# Mutations in a minibinder against a phage ABA sandwich domain protein

The target is a phage ABA sandwich domain-containing protein from an Oligoflexia bacterium.

Target sequence: MPTLWQKNGNESPRKDSHIMDAGRKLDSLIAQHVFPELFEGIDIPQFSTDLNVAWKVVEEICGRTIQLQLSGNRIWRARFHISEAHTLETRDHAGLGSTPAQAICLAALAVKGVKP

Starting binder sequence: MTLEEVVEKAKNGEGVLEYYKGSVRIEQEFVKDEDGDLYIEEVNIFPNRPISQEELDEILELADYHDELLQKAAEILKQ

Co-folded model of the target and the binder:
């Protein structure tokens, strides 16, 4: 077995610094990676442009106990705190956006290991 | 929070205000500069349930109110 390449996860260097815009592309990635099969064959909800819709993303990531921090002024940060029931550690996954909905969606893709 | 509570937190070197809007917890971080002025570093919102855009806007208004309390508290502490 070759040892090593860690291609997925959080170690890949970033090639650029721009943030994926809210809209159909981001919404499609959310539907694909957060809600497999639940949205197949239907219109994709406006996850990244409507905060009320973005909460469905939060509920899918967190389940019944929401562990999300929203921080903002001009730029919004969403941070999911994913706790492991079997360890004492948590993992933080964050996204930056111009709105809370965009930030939530980008943070959710980070939870799923998706680089937009 | 009341002005008296904000003054006490700043006096004791506590750099965060903690308060609620309904069941939603807010932490408002602040710092003191070299002139003794207090200003906000970050507003952190910890929802335990979905919140609407309208509720979020109300929370931000509450944060603005607490920023005003920080400004008043800084003037009191400079005396």
């Amino acid at each position: 077995m070759p040892t090593l390449w860690q291609k997925n996860g959080n170690e890949s260097p970033r090639k650029d610094s721009h943030i994926m815009d809210a809209g159909r592309k981001l919404d499609s990635l959310i539907a694909q990676h957060v809600f497999p099969e639940l949205f197949e064959g239907i219109d994709i909800p406006q996850f990244s442009t409507d905060l009320n819709v973005a909460w469905k993303v939060v509920e899918e990531i967190c389940g019944r106990t929401i562990q999300l921090q929203l921080s903002g002024n001009r730029i919004w940060r969403a941070r999911f705190h994913i706790s492991e029931a079997h360890t004492l550690e948590t993992r933080d996954h964050a996204g930056l956006g111009s709105t809370p909905a965009q930030a939530i969606c980008l943070a959710a893709l980070a939870v799923k290991g998706v680089k937009p | 929070m009341t002005l008296e509570e904000v003054v006490e937190k700043a006096k004791n070197g506590e750099g965060v205000l903690e308060y609620y809007k309904g069941s939603v917890r807010i932490e408002q971080e602040f710092v003191k500069d070299e002139d003794g002025d207090l200003y906000i570093e970050e507003v952190n919102i910890f929802p335990n349930r979905p919140i609407s855009q309208e509720e979020l806007d109300e929370i931000l208004e509450l944060a603005d109110y607490h920023d005003e309390l920080l400004q008043k508290a800084a003037e009191i502490l400079k005396q």

All structures here are predictions, and every change in binding is computed from them rather than measured.

## 1. Positions 50, 51 and 56

The first design mutates the binder from P to N at position 50, I to Y at position 51 and L to W at position 56, and predicted binding is sharply reduced. In the starting binder, loop residues P50 and I51 rest against target W55, while helical L56 meets target W76 and P100. The mutant cannot be placed reliably, and no single mutation can be blamed. The starting binder remains the parent, the design on which further mutations are made.

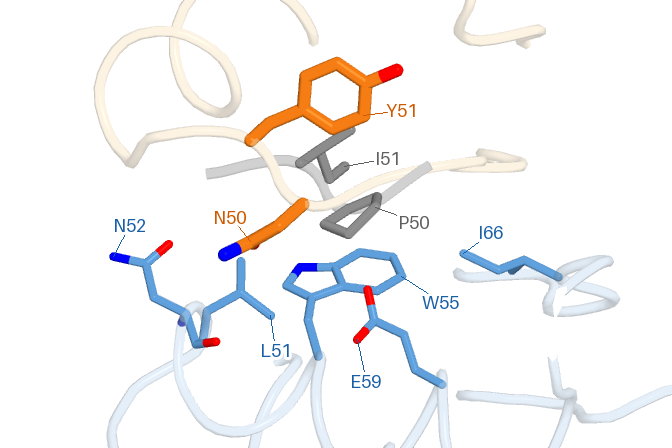
P to N at position 50 and I to Y at position 51, superimposed on the parent's pose near target W55, with old side chains gray, new ones orange and target residues blue. In every panel, a dashed line is a polar contact in that particular model; some don't hold up in repeat predictions, and the text doesn't count them.

## 2. Position 49

Mutating R to W at position 49 is expected to hurt binding. Either side chain only grazes target W55 and I66 from this loop position, so the large ring gains no real packing. The contacts do not explain the loss.

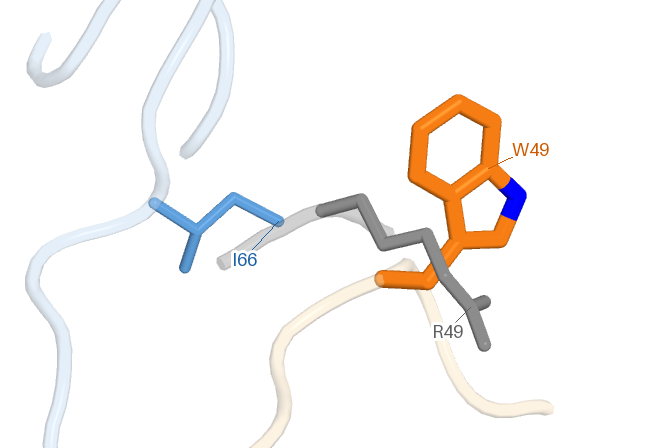
R to W at position 49, with target I66.

## 3. Positions 45, 51 and 53

Together, I to M at position 45, I to W at position 51 and Q to V at position 53 are predicted to destabilize the complex. Binder M45, in the third strand, keeps its backbone hydrogen bond to target L70 and also reaches W76. Binder W51 stays on target W55, and V53 settles against target L51. Binder L56, however, loses target P100, perhaps because the bulkier residues displace its helix.

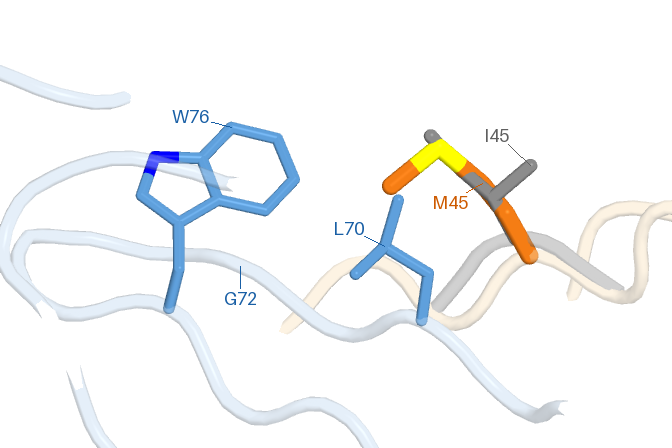
I to M at position 45 near target L70, G72 and W76, with the parent superimposed on the new pose.

## 4. Positions 46, 60 and 78

With F to Y at position 46, L to M at position 60 and K to R at position 78, predicted binding is improved. Binder Y46 still lies against target Q69 and adds a hydrogen bond to it. M60 takes over the contact with target W76, and position 78 stays off the interface. The new bond is a plausible contributor, but no mutation is isolated. This design becomes the parent.

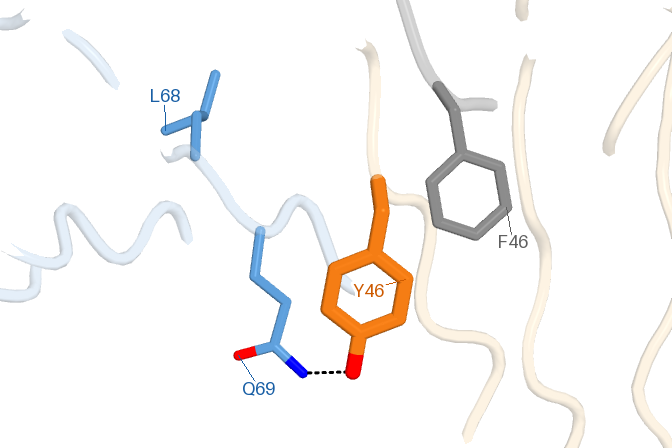
F to Y at position 46, with target L68 and Q69.

## 5. Positions 41, 44 and 46

Combining E to M at position 41, N to Q at position 44 and Y to T at position 46 is expected to hurt. Binder Q44 touches target Q69 and S71 without the hydrogen bonds that N44 makes, and the short T46 only brushes target L68 and Q69. Position 41 loses a marginal contact with target N73. A poorer hold around Q69 may account for the result.

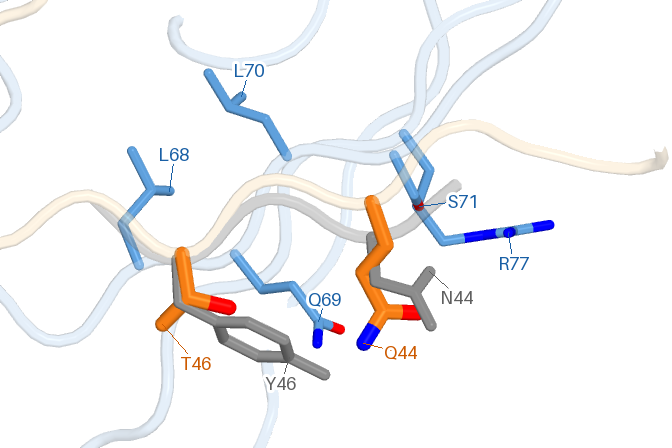
N to Q at position 44 and Y to T at position 46, near target Q69 and S71.

## 6. Positions 16, 43 and 49

Predicted binding is reduced by V to W at position 16, V to Q at position 43 and R to I at position 49. Binder W16 is off the interface, Q43 retains the backbone bond to target G72, and I49 skims target I66. Although binder P50 gains I66, packing loosens between binder E42, N44 and I45 and target S71, Q69 and L70, respectively, suggesting a less snug strand.

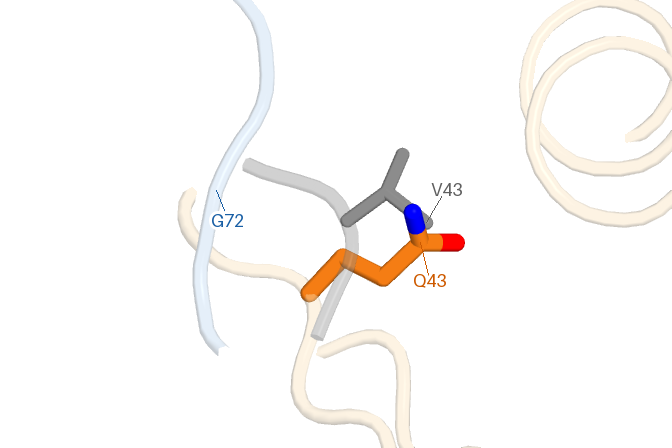
V to Q at position 43, with target G72.

## 7. Position 56

On its own, L to R at position 56 is predicted to destabilize the complex severely. Binder R56 still reaches target P100 but no longer W76. Binder N44 and I45 also lose packing against target Q69 and L70, and binder I51 loses its backbone hydrogen bond to target W55. A long, charged side chain appears ill suited to this nonpolar patch.

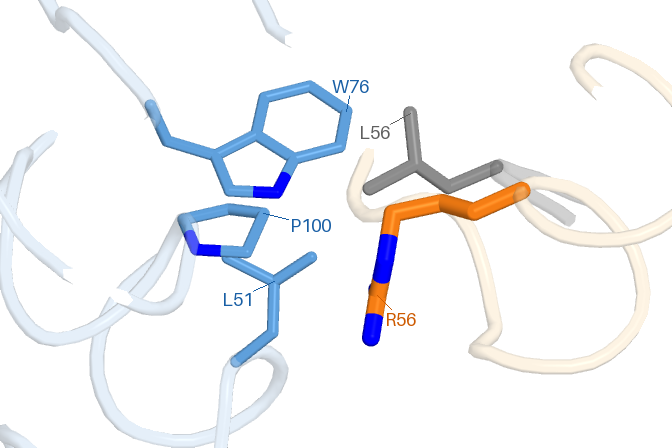
L to R at position 56, with target L51, W76 and P100.

## 8. Positions 41, 45 and 46

A design with E to L at position 41, I to R at position 45 and Y to I at position 46 has greatly reduced predicted binding. Binder R45 gives up the backbone bond to target L70 and the packing against L70 and W76. I46 moves from target Q69 to L68, and L41 grazes target S71. Binder V43 now pairs with target L70 instead of G72, as though the strand slips to keep a charge out of the interface.

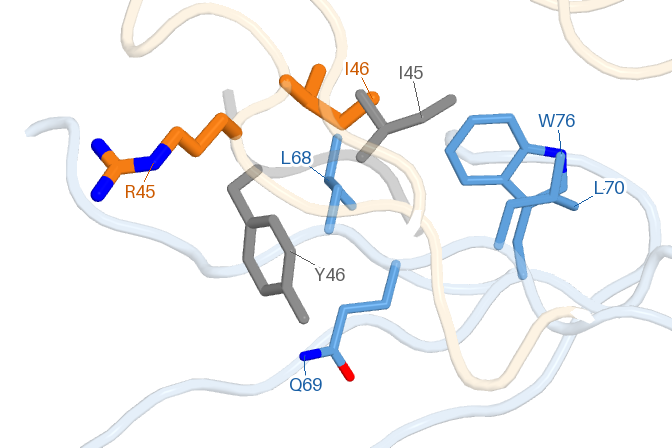
I to R at position 45 and Y to I at position 46, with target L68, Q69, L70 and W76.

## 9. Position 44

After N to M at position 44, predicted binding is essentially unchanged, and the parent is kept. Binder M44 leans on target Q69 but forgoes the hydrogen bonds to Q69 and S71, which therefore seem dispensable. Binder V43 also loses its bond to target G72, and I45 and M60 lose target W76, at no evident cost.

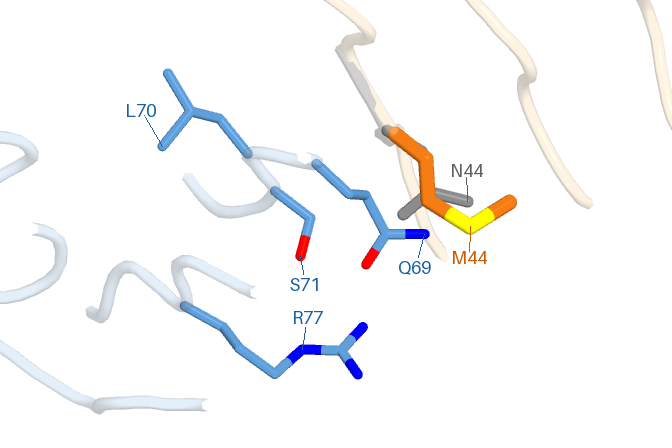
N to M at position 44, with target Q69, L70, S71 and R77.

## 10. Positions 29, 45 and 46

E to R at position 29, I to A at position 45 and Y to F at position 46 are jointly expected to hurt. Binder position 29 makes no lasting contact. A45 preserves the backbone bond to target L70 but is too short to fill the space against L70 and W76, while F46 touches target Q69 without a hydrogen bond. The missing nonpolar bulk is a likely cause, though not an isolated one.

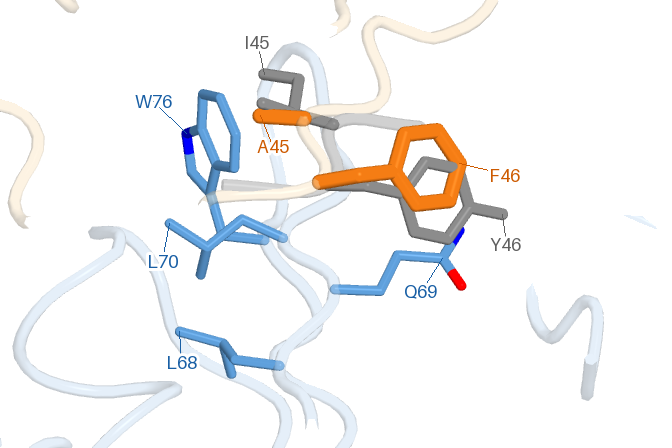
I to A at position 45 and Y to F at position 46, with target L68, Q69, L70 and W76.

## 11. Positions 41, 51 and 53

Predicted binding is about the same with E to V at position 41, I to M at position 51 and Q to V at position 53. Binder M51 reproduces the packing and backbone bond to target W55, as might be expected of a similarly sized nonpolar residue. V53 stays against target L51, and V41 is clear of the target. Binder P47 and L56 gain target L70, while V43 loses its bond to target G72. The parent stands.

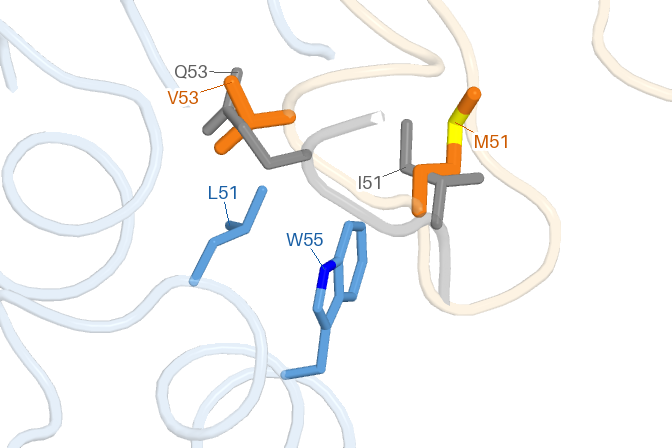
I to M at position 51 and Q to V at position 53, with target L51 and W55.

## 12. Position 51

The single mutation I to G at position 51 is expected to hurt badly. Binder I51 both lies against target W55 and bonds to it through the backbone, whereas the mutant has no dependable placement. Glycine removes the side chain and makes the loop more flexible, and either effect could undermine this contact.

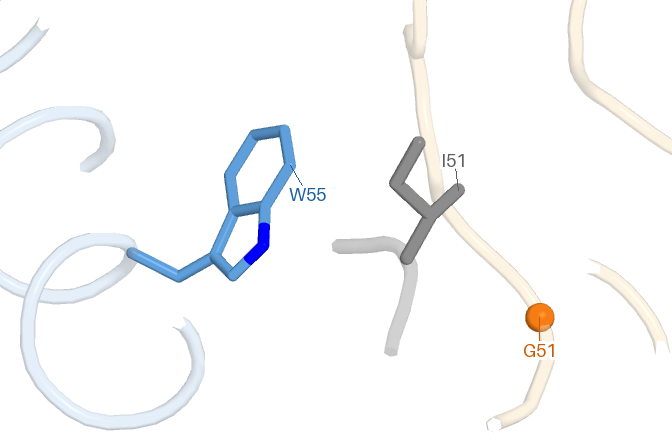
I to G at position 51, superimposed on the parent's pose beside target W55.

## 13. Position 41

Mutating E to L at position 41 leaves predicted binding effectively unchanged. Binder E41 only brushes target N73, and L41 has no stable partner. Binder M60 gains N73 as V43 loses its bond to target G72. Position 41 appears peripheral, and the mutation is not kept.

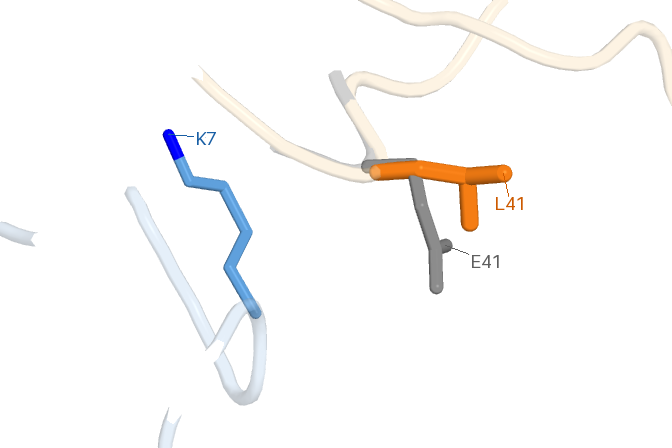
E to L at position 41 near target K7, with the parent superimposed on the new pose.

## 14. Position 60

M to Y at position 60 is predicted to be roughly neutral. Binder Y60 keeps target W76 and adds packing and a hydrogen bond to the backbone of G72. The binder repositions, however, and V43, N44 and I45 lose contacts with target G72, S71 and W76, respectively. Gains and losses may cancel, and M60 is retained.

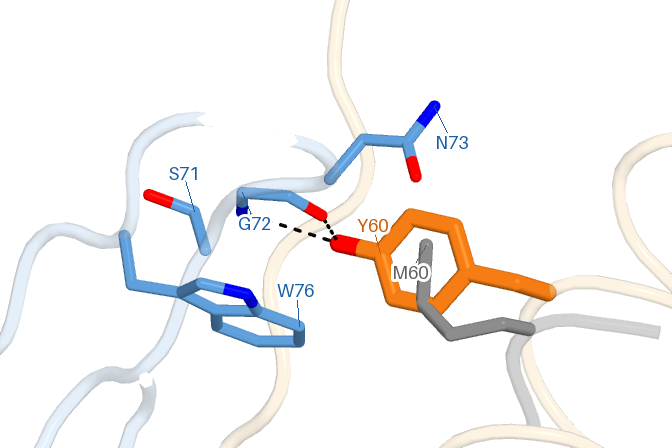
M to Y at position 60, with target S71, G72, N73 and W76.

## 15. Position 53

With Q to W at position 53, predicted binding is largely unchanged, so the parent is kept. Both side chains rest against target L51. Binder L56 gains that leucine and E42 gains target G72, but N44 and I45 lose packing against target Q69 and L70, and Y46 loses its hydrogen bond to Q69. The larger ring seems to bring no net benefit.

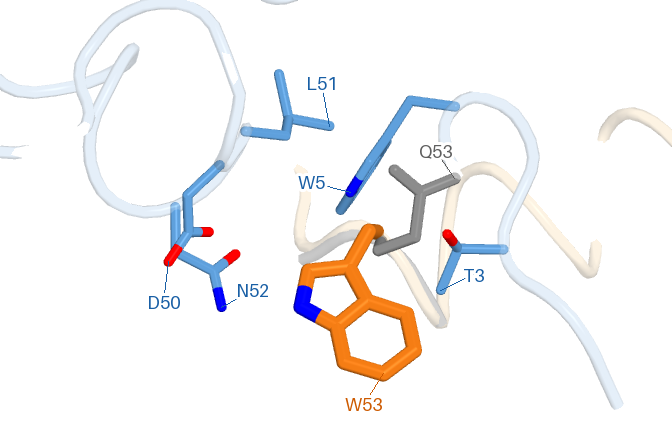
Q to W at position 53, with target T3, W5, D50, L51 and N52.

## 16. Position 21

K to L at position 21 is predicted to stabilize the complex. Neither residue contacts the target from this site in the binder's first strand, so any effect is presumably indirect. Binder I40 gains a backbone hydrogen bond to target N73, and L56 reaches target L51. Meanwhile, binder N44 and I45 lose packing against target Q69 and L70, and Y46 loses its bond to Q69. These exchanges do not clearly explain the gain. This design is the new parent.

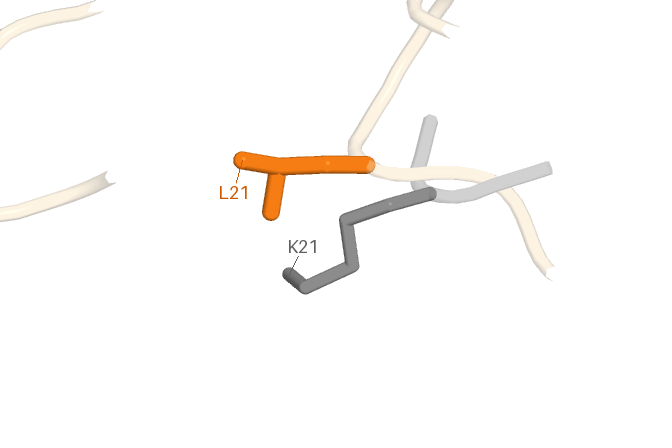
K to L at position 21, with no target residue near enough to draw.

## 17. Positions 40, 42 and 52

Introducing I to W at position 40, E to P at position 42 and S to P at position 52 reduces predicted binding. Binder W40 trades the backbone bond to target N73 for contact with target W5, and P42 exchanges target S71 for N10. P52 stays marginal. The binder sits differently, with I45 gaining target L70 and M60 gaining N73. Proline lacks an amide hydrogen and may distort the strand.

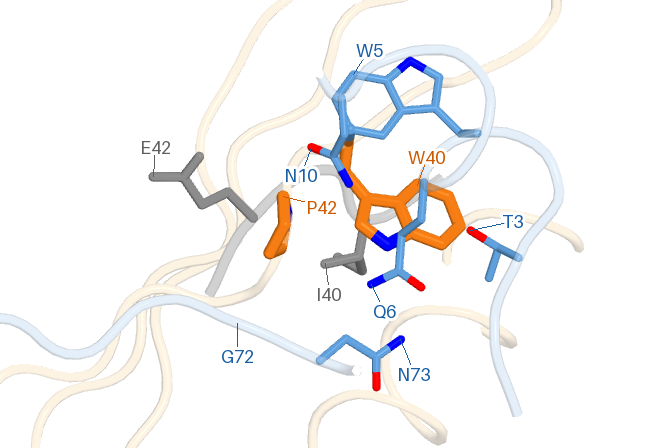
I to W at position 40 and E to P at position 42 near target W5, N10, G72 and N73, with the parent superimposed on the new pose.

## 18. Positions 45, 46 and 50

I to T at position 45, Y to F at position 46 and P to T at position 50 are predicted to destabilize the complex strongly. Binder T45 holds the backbone bond to target L70 but loses W76, whereas F46 and T50 keep target Q69 and W55, respectively. Binder I40 loses target N73, and L56 loses target L51. A smaller, more polar residue at 45 and a less rigid loop could both contribute.

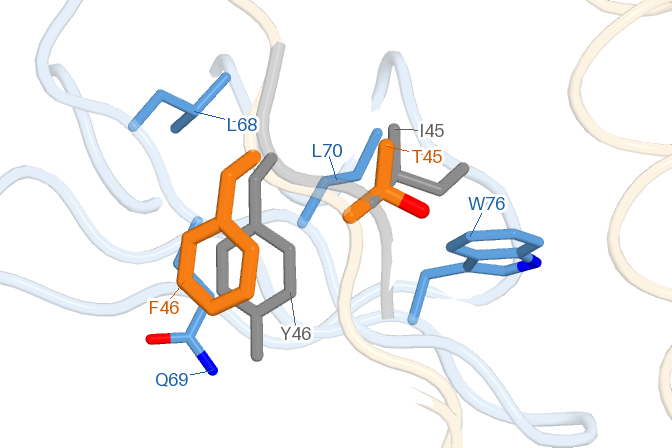
I to T at position 45 and Y to F at position 46, with target L68, Q69, L70 and W76.

## 19. Position 43

For V to N at position 43, predicted binding is practically unchanged, and the mutation is not kept. Binder N43 maintains backbone pairing with target G72 and adds a side-chain hydrogen bond to that residue's backbone. The bond to target N73 passes from binder I40 to E41. The added bond may only repay the cost of stripping water from the asparagine.

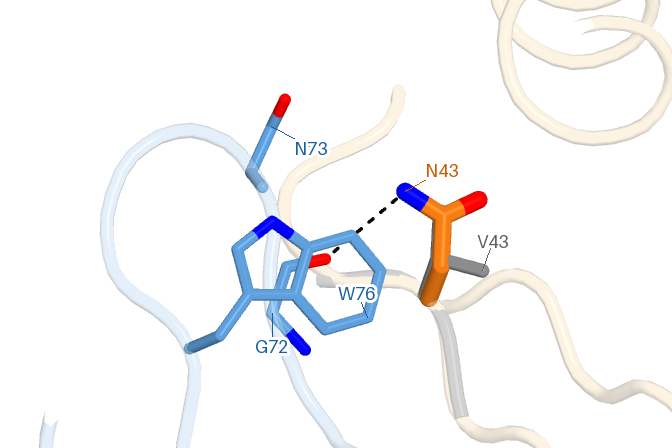
V to N at position 43, with target G72, N73 and W76.

## The final design and the target's preferences

Design 16 is the best overall, with a confidently modelled interface and greatly improved predicted binding relative to the start. It carries K to L at position 21, F to Y at position 46, L to M at position 60 and K to R at position 78.

Final binder sequence: MTLEEVVEKAKNGEGVLEYYLGSVRIEQEFVKDEDGDLYIEEVNIYPNRPISQEELDEIMELADYHDELLQKAAEILRQ

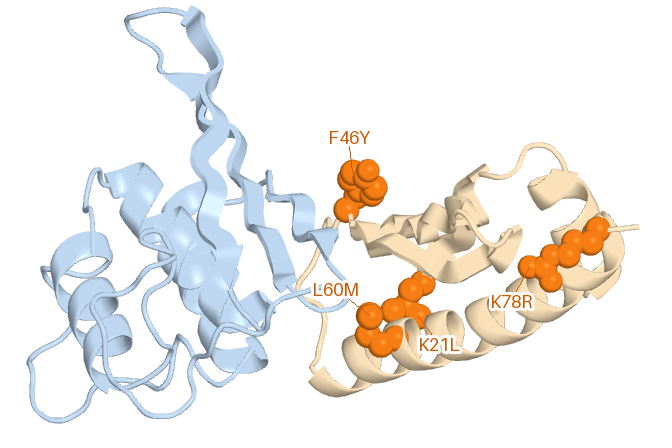
The final complex, with the target pale blue, the binder pale orange and side chains that differ from the start as orange spheres.

The predictions favor a binder strand that pairs with target L70 and G72, flanked by nonpolar contacts with target W55, W76, L51 and P100. The clearest preferences are for medium-sized nonpolar side chains: I or M at binder position 51, and L at 56. Isoleucine at 45, proline at 50 and an aromatic residue at 46, against target Q69, are also favored, though only on evidence from combined mutations. Individual hydrogen bonds appear to matter less than this packing.

Binder positions 41, 43, 44, 53 and 60 each tolerate a substitution, and leucine at 21 is expected to help from outside the interface. The predictions argue against glycine at 51, arginine at 56 and tryptophan at 49 and, less directly, against small or charged residues at 45 and proline in the pairing strand.